# Reading a Protein Interface, One Mutation at a Time: A Minibinder on an Amidase

The target is N-acetylmuramoyl-L-alanine amidase, an enzyme that cuts the bond between sugar and peptide in bacterial cell walls. The binder is a minibinder of 66 residues.

Target sequence: MQTCASWLKENRFELPGITDEELEELGGPPEGSVYTRIVKVTRLVLHHSATETGCARVFRCLHRACNGWADIGYHYVIGNGTLSGDGELEKGRPEWAVGAHARRNNDDSIGICLVGNMERHPPTEKQLLALGELMHRLMSDHGIGRGGIYLHGELKECSTHCPGRYFDHDTVDAALAER

Starting binder sequence: NDEEEKLELIAKLKRRIDGELREPELRFKNLSAEEARELKKAIQEYAEKHGLEPKIEIGEEEEEEQ

Here is the predicted structure of the unmutated complex.
């Protein structure tokens, strides 16, 4: 799949050869960037796509075309073997950029989406393994404790069942316990 | 090169906003049959979730003739 999705994989929102810390010292992204910089990441927000098939490349196209967004709303997408590998981690927006994944809760959070409709079944074993690895990394990088990990639907002002009844806090704890 | 199945998927996703019709078009090229089938499913599911009316066509890629 090479047309719309391949354009969105261009790393135009990261400055080559510069760290997030160096970018912060420069006062954020250059003028004209399509992103707003997160001041401080304090939360992780977990999503399902509510579709049984998908990948970051496709969601990027859909979010741009249908929602008019500059980029995919999530920071990470974890595949289920349909349009990307089972447990494959795909990058969305840069970690330093404000996402578009949780109404009124985007300014300080990283959005992580698992492909699947978890109203019908839990995430796959490989998705949980990848999620656990990602959450441990982000918790360490940003100093986030367990209480900073949220399901989308429990956020204030988010009226949604996301990430689905089979993707609850017991699922999150199971993912964090896997090594 | 053996005959590779190179499919193109065109999706038009119709939405009416405040009486105004909007219908963004997405075009995906260089798809295998399996990729086209899975992509169609993903777009249909997304459209249903978001109240969009999808029109999805899958066919062989047209070669530029001129």
């Amino acid at each position: 799949m090479q047309t719309c999705a391949s354009w969105l994989k261009e790393n135009r929102f990261e400055l080559p050869g510069i760290t997030d810390e160096e970018l912060e010292e420069l006062g954020g992204p250059p003028e004209g960037s399509v992103y707003t910089r997160i001041v401080k990441v304090t939360r992780l927000v977990l999503h399902h796509s509510a579709t049984e098939t998908g990948c970051a490349r496709v969601f990027r196209c859909l979010h741009r075309a249908c929602n008019g967004w500059a980029d995919i709303g999530y920071h990470y997408v974890i595949g289920n073997g349909t349009l990307s590998g089972d447990g494959e981690l795909e990058k969305g927006r840069p970690e330093w950029a404000v996402g578009a994944h949780a109404r009124r809760n985007n300014d300080d959070s990283i959005g992580i989406c698992l492909v699947g409709n978890m109203e019908r079944h839990p995430p796959t074993e490989k998705q949980l393994l990848a999620l656990g690895e990602l959450m441990h990394r982000l918790m360490s990088d940003h100093g986030i404790g367990r209480g900073g990990i949220y399901l989308h639907g429990e956020l204030k002002e988010c009226s949604t069942h996301c990430p689905g009844r089979y993707f609850d806090h017991d699922t999150v704890d199971a993912a964090l316990a896997e090594r | 090169n053996d005959e590779e199945e190179k499919l193109e998927l065109i999706a038009k996703l119709k939405r009416r906003i405040d009486g105004e019709l909007r219908e963004p078009e997405l075009r995906f090229k260089n798809l295998s049959a399996e990729e086209a089938r899975e992509l169609k499913k993903a777009i249909q599911e997304y459209a249903e979730k978001h109240g969009l009316e999808p029109k999805i066509e899958i066919g062989e890629e047209e070669e530029e003739e001129q």

The site combines two surfaces. Target helices offer a mostly greasy patch, including V58, F59, C61, L62, A65 and C66, with H63 and N67 adding polarity. Beside it, the target loop from T51 to G54 offers polar groups and exposed backbone, and L83 sits on another loop nearby. The binder meets this site with its first helix and several strand residues.

All structures and binding effects here are computed, and none has been tested in the laboratory.

Each round mutates the working design, meaning the best one so far. A variant replaces it only if predicted to bind better. Try to answer each question before reading on.

## Round 1: E23P/Y46V

How does the starting design respond when loop residue E23 becomes proline and helix residue Y46 becomes valine?

Prediction: E23P/Y46V is predicted to strongly destabilize the complex, so the working design stays. The binder's Y46 lies against target L62, H63 and C66 and hydrogen-bonds to N67, while E23 has no lasting contact. The variant gives no reliable docked structure. Valine has neither ring nor hydroxyl, which may matter here, though E23P could contribute.

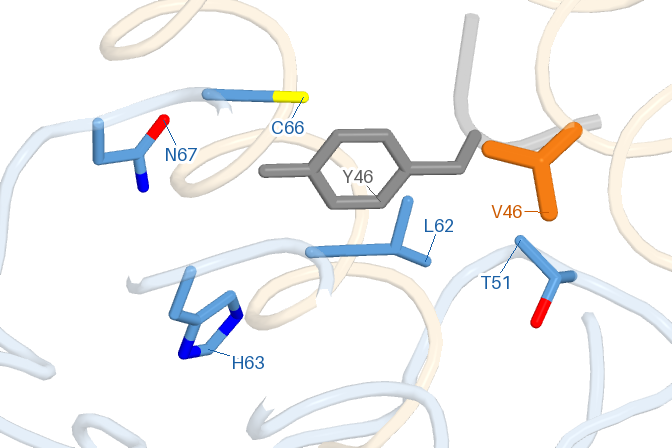
Close-up of binder mutation Y46V laid onto the earlier pose, with the old side chain gray, the new one orange and target residues T51, L62, H63, C66 and N67 blue. In every panel, a dashed line is a polar contact in that particular model; the discussion ignores those that don't recur across predictions.

## Round 2: E45R/Y46N

Two neighbors on the binder's helix change together: E45 to arginine and Y46 to asparagine. What follows?

Prediction: E45R/Y46N is predicted to diminish binding greatly, and it is not kept. E45 touches target T51 and E52, and its side chain hydrogen-bonds to the backbone of E52 and T53. Arginine reverses the charge beside the target's acidic E52, but asparagine also removes the ring at 46. The model finds no dependable placement, and the two effects cannot be separated.

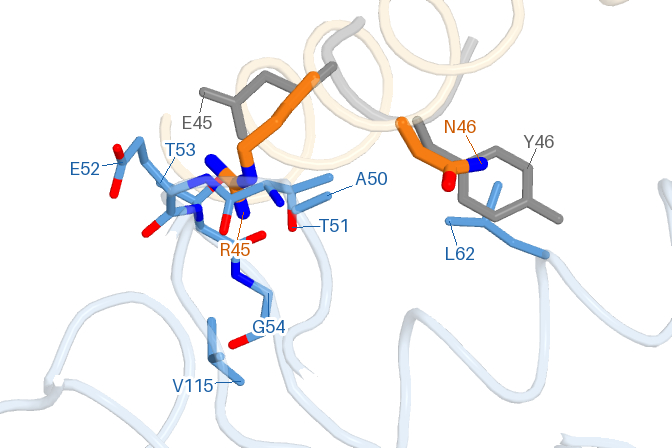
Close-up of binder mutations Y46N and E45R, with target residues including A50, T51, E52, T53 and L62.

## Round 3: Y46S/E65S

What if Y46 becomes serine, while E65, in the binder's tail, does too?

Prediction: a large loss of binding is predicted for Y46S/E65S, and the working design is unchanged. E65 makes no stable contact with the target, whereas Y46 has the contacts described in round 1. Serine keeps a hydroxyl but loses the aromatic ring, a likely reason for the failure. Again, no trustworthy pose emerges.

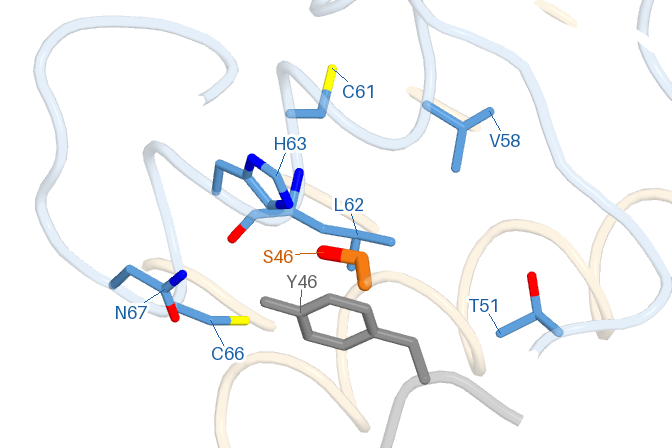
Close-up of binder mutation Y46S, with target residues including V58, L62, H63, C66 and N67.

## Round 4: F28H/E45Q

Strand residue F28 becomes histidine and helix residue E45 becomes glutamine. Does the complex tolerate these related side chains?

Prediction: F28H/E45Q is predicted to destabilize the complex by a wide margin, so it is dropped. F28 rests on target C61, and E45 grips the T51 to T53 loop. Histidine is more polar than phenylalanine, and glutamine lacks glutamate's charge; either change may hurt. With no settled pose, the model cannot say which matters more.

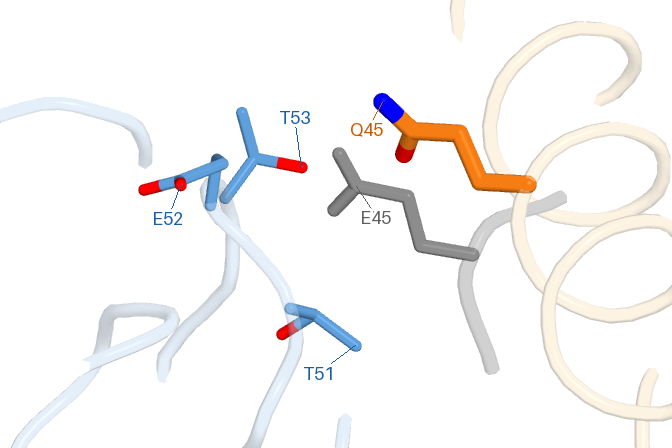
Close-up of binder mutation E45Q, with target residues T51, E52 and T53.

## Round 5: F28E/K49G

What happens when F28 becomes glutamate and K49, on the helix, becomes glycine?

Prediction: F28E/K49G is predicted to diminish binding severely, leaving the working design in place. F28 covers target C61 and K49 lies along A50. Glutamate puts a charge where a greasy ring sat, a plausible cause, although glycine also removes the whole side chain at 49. The variant has no convincing docked arrangement.

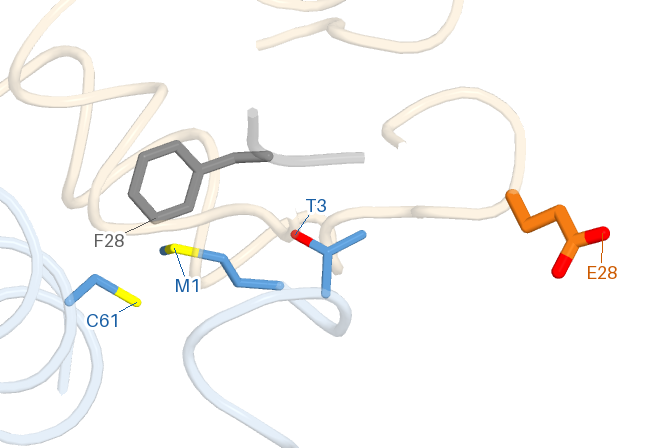
Close-up of binder mutation F28E, with target residues M1, T3 and C61.

## Round 6: F28Y/K29V

Now F28 keeps its ring but gains a hydroxyl, as tyrosine, while its strand neighbor K29 becomes valine. Is that gentler?

Prediction: no; F28Y/K29V is also predicted to destabilize the complex strongly, and it is set aside. K29 has no lasting target contact, while F28 sits against C61. The added hydroxyl may suit this greasy contact poorly, but K29V is not ruled out as the cause. Here too the modelled pose is unreliable.

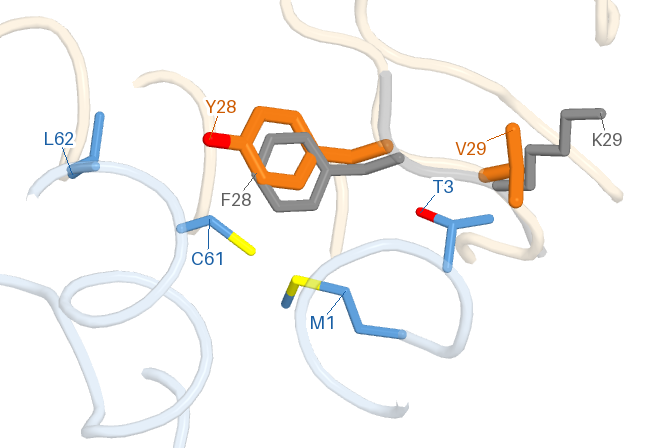
Close-up of binder mutations F28Y and K29V, with target residues M1, T3, C61 and L62.

## Round 7: E35D/E64P

E35, on the helix, shortens to aspartate, and E64, in the tail, becomes proline. What changes?

Prediction: E35D/E64P is predicted to stabilize the complex, and it becomes the working design. The contacts do not explain why. Position 35 only grazes target L83 before and after, and position 64 has no lasting contact either way. The whole pose shifts, so the gain belongs to the pair, not to either mutation.

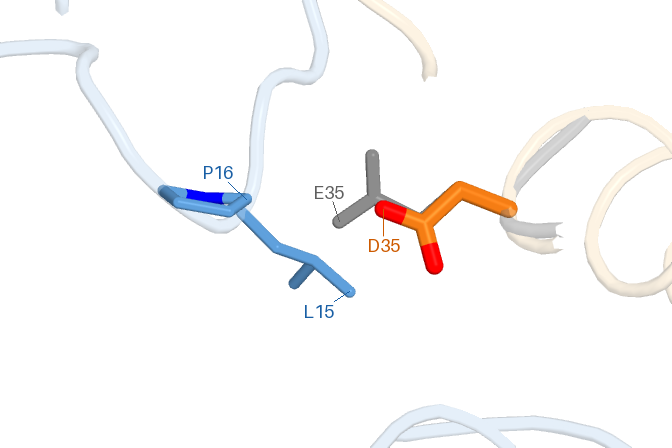
Close-up of binder mutation E35D, with the old binder laid onto the new pose and target residues L15 and P16.

## Round 8: E38A/A42T

Two helix positions one turn apart change: E38 shrinks to alanine, and A42 grows to threonine. Better or worse?

Prediction: E38A/A42T is predicted to boost binding by a large margin, and it is carried forward. E38 lay against target L83; A38 touches both T53 and L83, and its backbone hydrogen-bonds to T53. A42 already had a backbone hydrogen bond to T53. T42 keeps it, while its side chain adds hydrogen bonds to T53 and to the backbone of T53 and G54. Threonine's hydroxyl probably suits this polar loop. E45 loses some contact with E52 and T53, and the pair's gain cannot be divided.

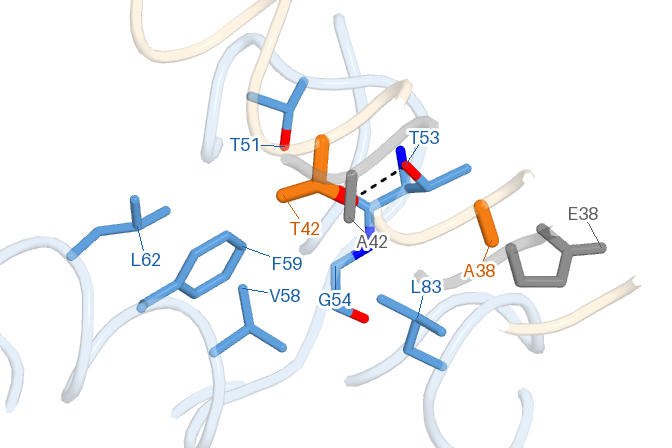
Close-up of binder mutations A42T and E38A, with target residues including T53, G54, F59 and L83.

## Round 9: E25Q/Y46H

Strand residue E25 loses its charge as glutamine, and Y46 becomes histidine, another aromatic residue. Is a ring enough?

Prediction: E25Q/Y46H is predicted to destabilize the complex strongly, so it is rejected. E25 has no lasting contact at this stage; Y46 still holds L62, H63, C66 and N67 of the target. Histidine's smaller, more polar ring may replace tyrosine poorly, but E25Q remains a possible contributor. No firm pose is recovered.

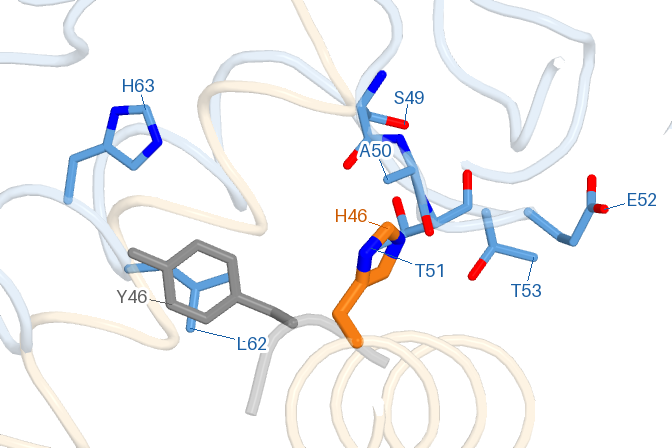
Close-up of binder mutation Y46H, with target residues including S49, T51, T53, L62 and H63.

## Round 10: K12F/N30Q

Two strand residues change, K12 to phenylalanine and N30 to glutamine. Can they matter?

Prediction: K12F/N30Q is predicted to diminish binding greatly, and the working design stands. Neither original residue has a lasting target contact, so the interface does not explain the loss. The variant simply lacks a dependable pose.

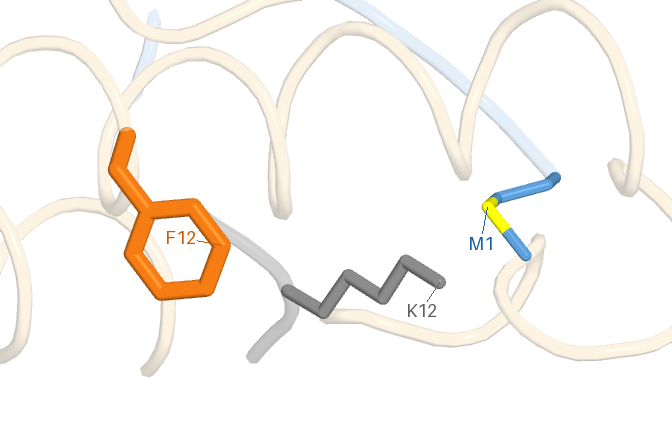
Close-up of binder mutation K12F, with target residue M1.

## Round 11: N30Y/E45I

N30 becomes tyrosine, and E45 becomes isoleucine. How does the helix's hold on the loop fare?

Prediction: N30Y/E45I is predicted to destabilize the complex by a large margin, and it goes no further. E45 touches target T51, and its side chain hydrogen-bonds to the backbone of E52. Isoleucine's side chain cannot hydrogen-bond, a likely cost, though N30Y is a second suspect. The model offers no credible pose.

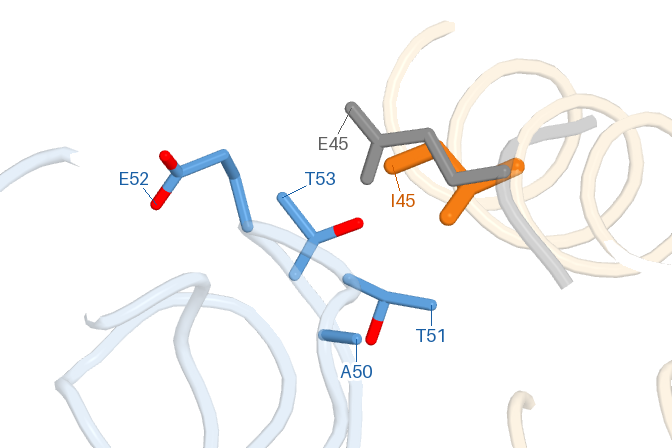
Close-up of binder mutation E45I, with target residues A50, T51, E52 and T53.

## Round 12: D35E/T42A

Both positions return to their starting residues, while A38 and P64 remain. What is the effect?

Prediction: D35E/T42A is predicted to diminish binding severely, so the reversal is not adopted. D35 lies against target L83, and T42 bonds to T53 and G54. Alanine loses the side-chain hydrogen bonds, which may be costly here. Yet A42 was tolerated in the starting design beside E38, so context or D35E may also matter.

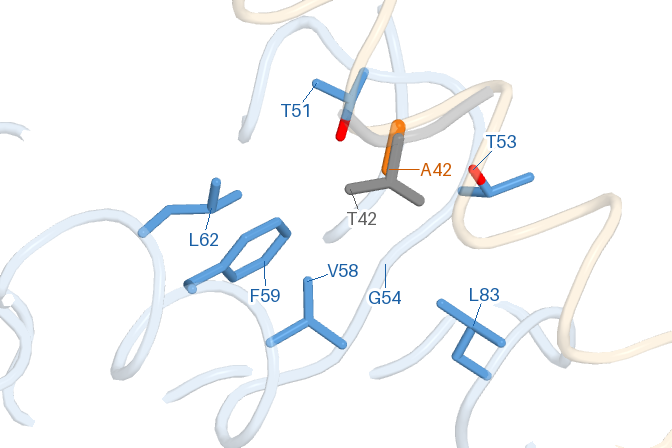
Close-up of binder mutation T42A, with target residues including T51, T53, G54, F59 and L83.

## Round 13: K41Q/K49M

Two helix lysines lose their charge, K41 as glutamine and K49 as methionine. What does the model expect?

Prediction: K41Q/K49M is predicted to stabilize the complex, and it becomes the working design. K41 touched target E52, whereas Q41 touches T53. Position 49 stays on A50, where uncharged methionine may suit alanine better than lysine. The pose also shifts, and neither mutation is tested alone.

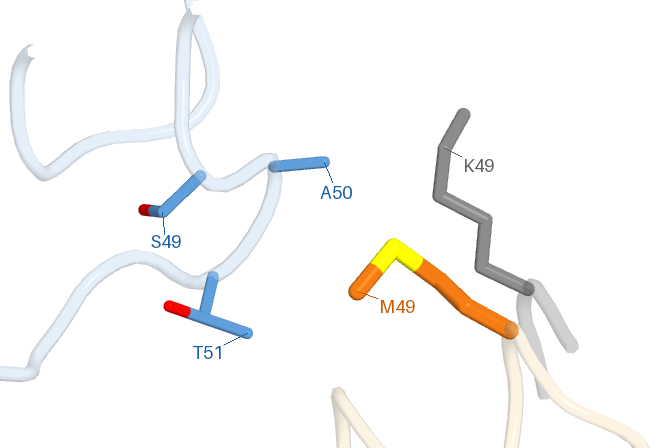
Close-up of binder mutation K49M, with target residues S49, A50 and T51.

## Round 14: A38S/T42D

A38 gains a hydroxyl as serine, and T42 becomes aspartate. Can the loop accept both?

Prediction: A38S/T42D is predicted to destabilize the complex strongly, and it is discarded. T42 now reaches target T51, T53, G54 and F59, while A38 sits on T53 and L83. Aspartate's charge may be unwelcome at this close contact, but A38S could share the blame. No reliable pose results.

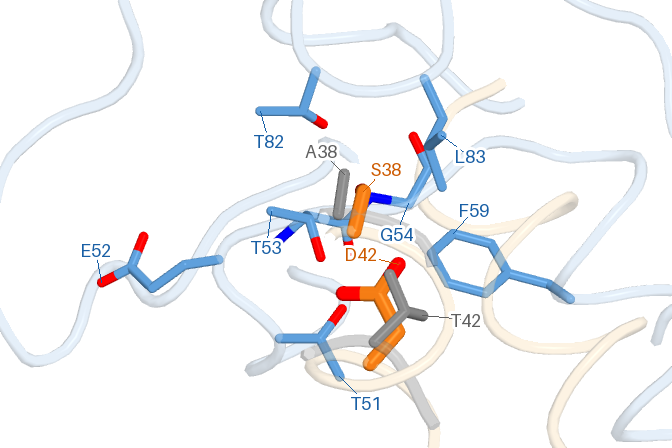
Close-up of binder mutations T42D and A38S, with target residues including T51, T53, G54, F59 and L83.

## Round 15: K29E/P54V

K29 switches charge to glutamate, and P54, on another strand, becomes valine. Does binding move?

Prediction: K29E/P54V is predicted to leave binding about unchanged, so it is not carried forward. K29 only brushed target E14 and L15; E29 instead rests on A5. Position 54 stays clear of the target. Elsewhere, binder R15 gains C66 and F28 gains L8, while T42 loses T51. These exchanges may roughly cancel.

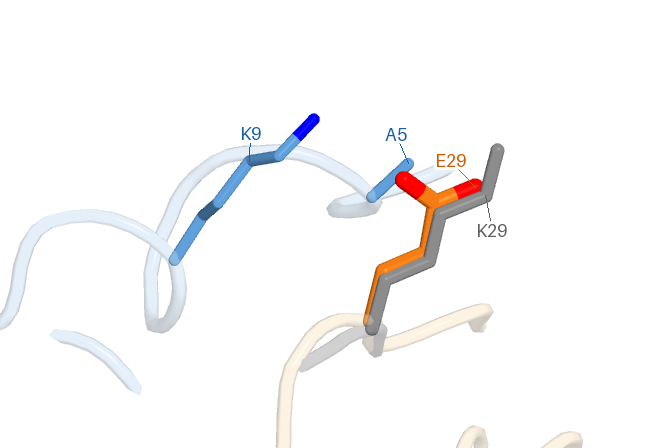
Close-up of binder mutation K29E, with the old binder laid onto the new pose and target residues A5 and K9.

## Round 16: P24S/K29E

K29E returns, now with loop residue P24 changed to serine. Does the new partner help?

Prediction: P24S/K29E is predicted to have little net effect, and the working design is retained. S24 still touches target A65 and adds a side-chain hydrogen bond to its backbone. E29 has no lasting contact, and T42 again loses T51, which may offset the new bond.

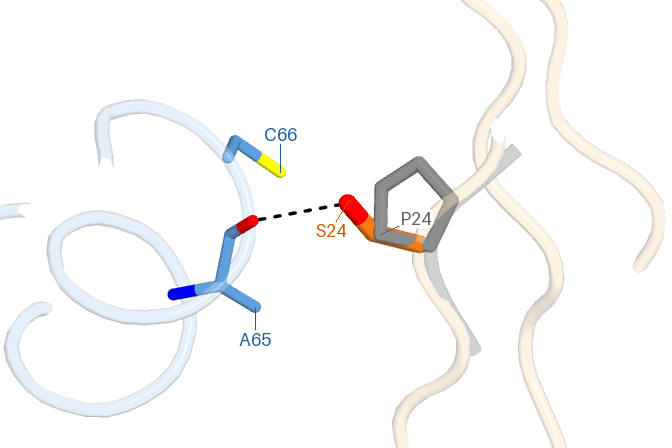
Close-up of binder mutation P24S, with the old binder laid onto the new pose and target residues A65 and C66.

## The best design

The best design is the one from round 13. It differs from the start by E35D/E38A/K41Q/A42T/K49M/E64P and is predicted to bind far better.

Final binder sequence: NDEEEKLELIAKLKRRIDGELREPELRFKNLSAEDARALKQTIQEYAEMHGLEPKIEIGEEEEPEQ

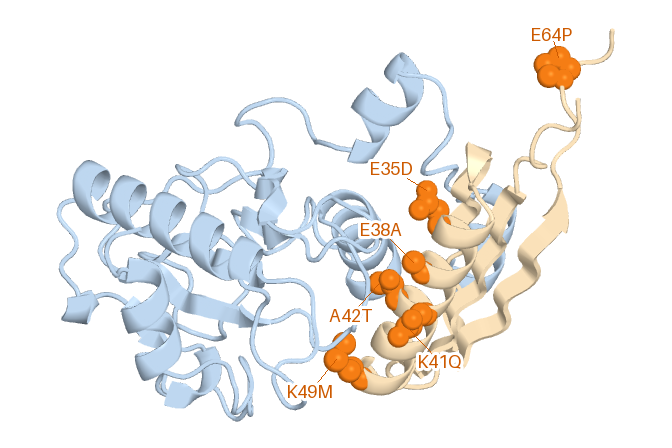
The whole final complex, with the target pale blue, the binder pale orange and the side chains that differ from the start shown as orange spheres.

## What this target wants from a binder

The predictions favor a helix that pairs a greasy face with precise polar contacts. At binder position 46, they favor tyrosine against target L62, H63, C66 and N67: valine, asparagine, serine and histidine all fail, though always with a partner mutation. At 45, glutamate serves the T51 to E52 loop, and arginine, glutamine and isoleucine fail under the same caveat.

At 28, plain phenylalanine is favored beside C61; histidine, glutamate and tyrosine all fail in pairs. At 42, threonine suits T53 and G54, best supported alongside small A38. Uncharged M49 fits A50, and Q41 is accepted with it. Positions 24 and 29 look more forgiving, although K29V fails alongside F28Y.

Avoid removing the ring at 46, adding polarity at 28 or placing a charge at 42. Binder leucines L13, L26, L39 and L52 also cover greasy target residues, but no round tests them. Nor does any test binder R27, which sits near the like-charged R12 of the target and may be worth examining.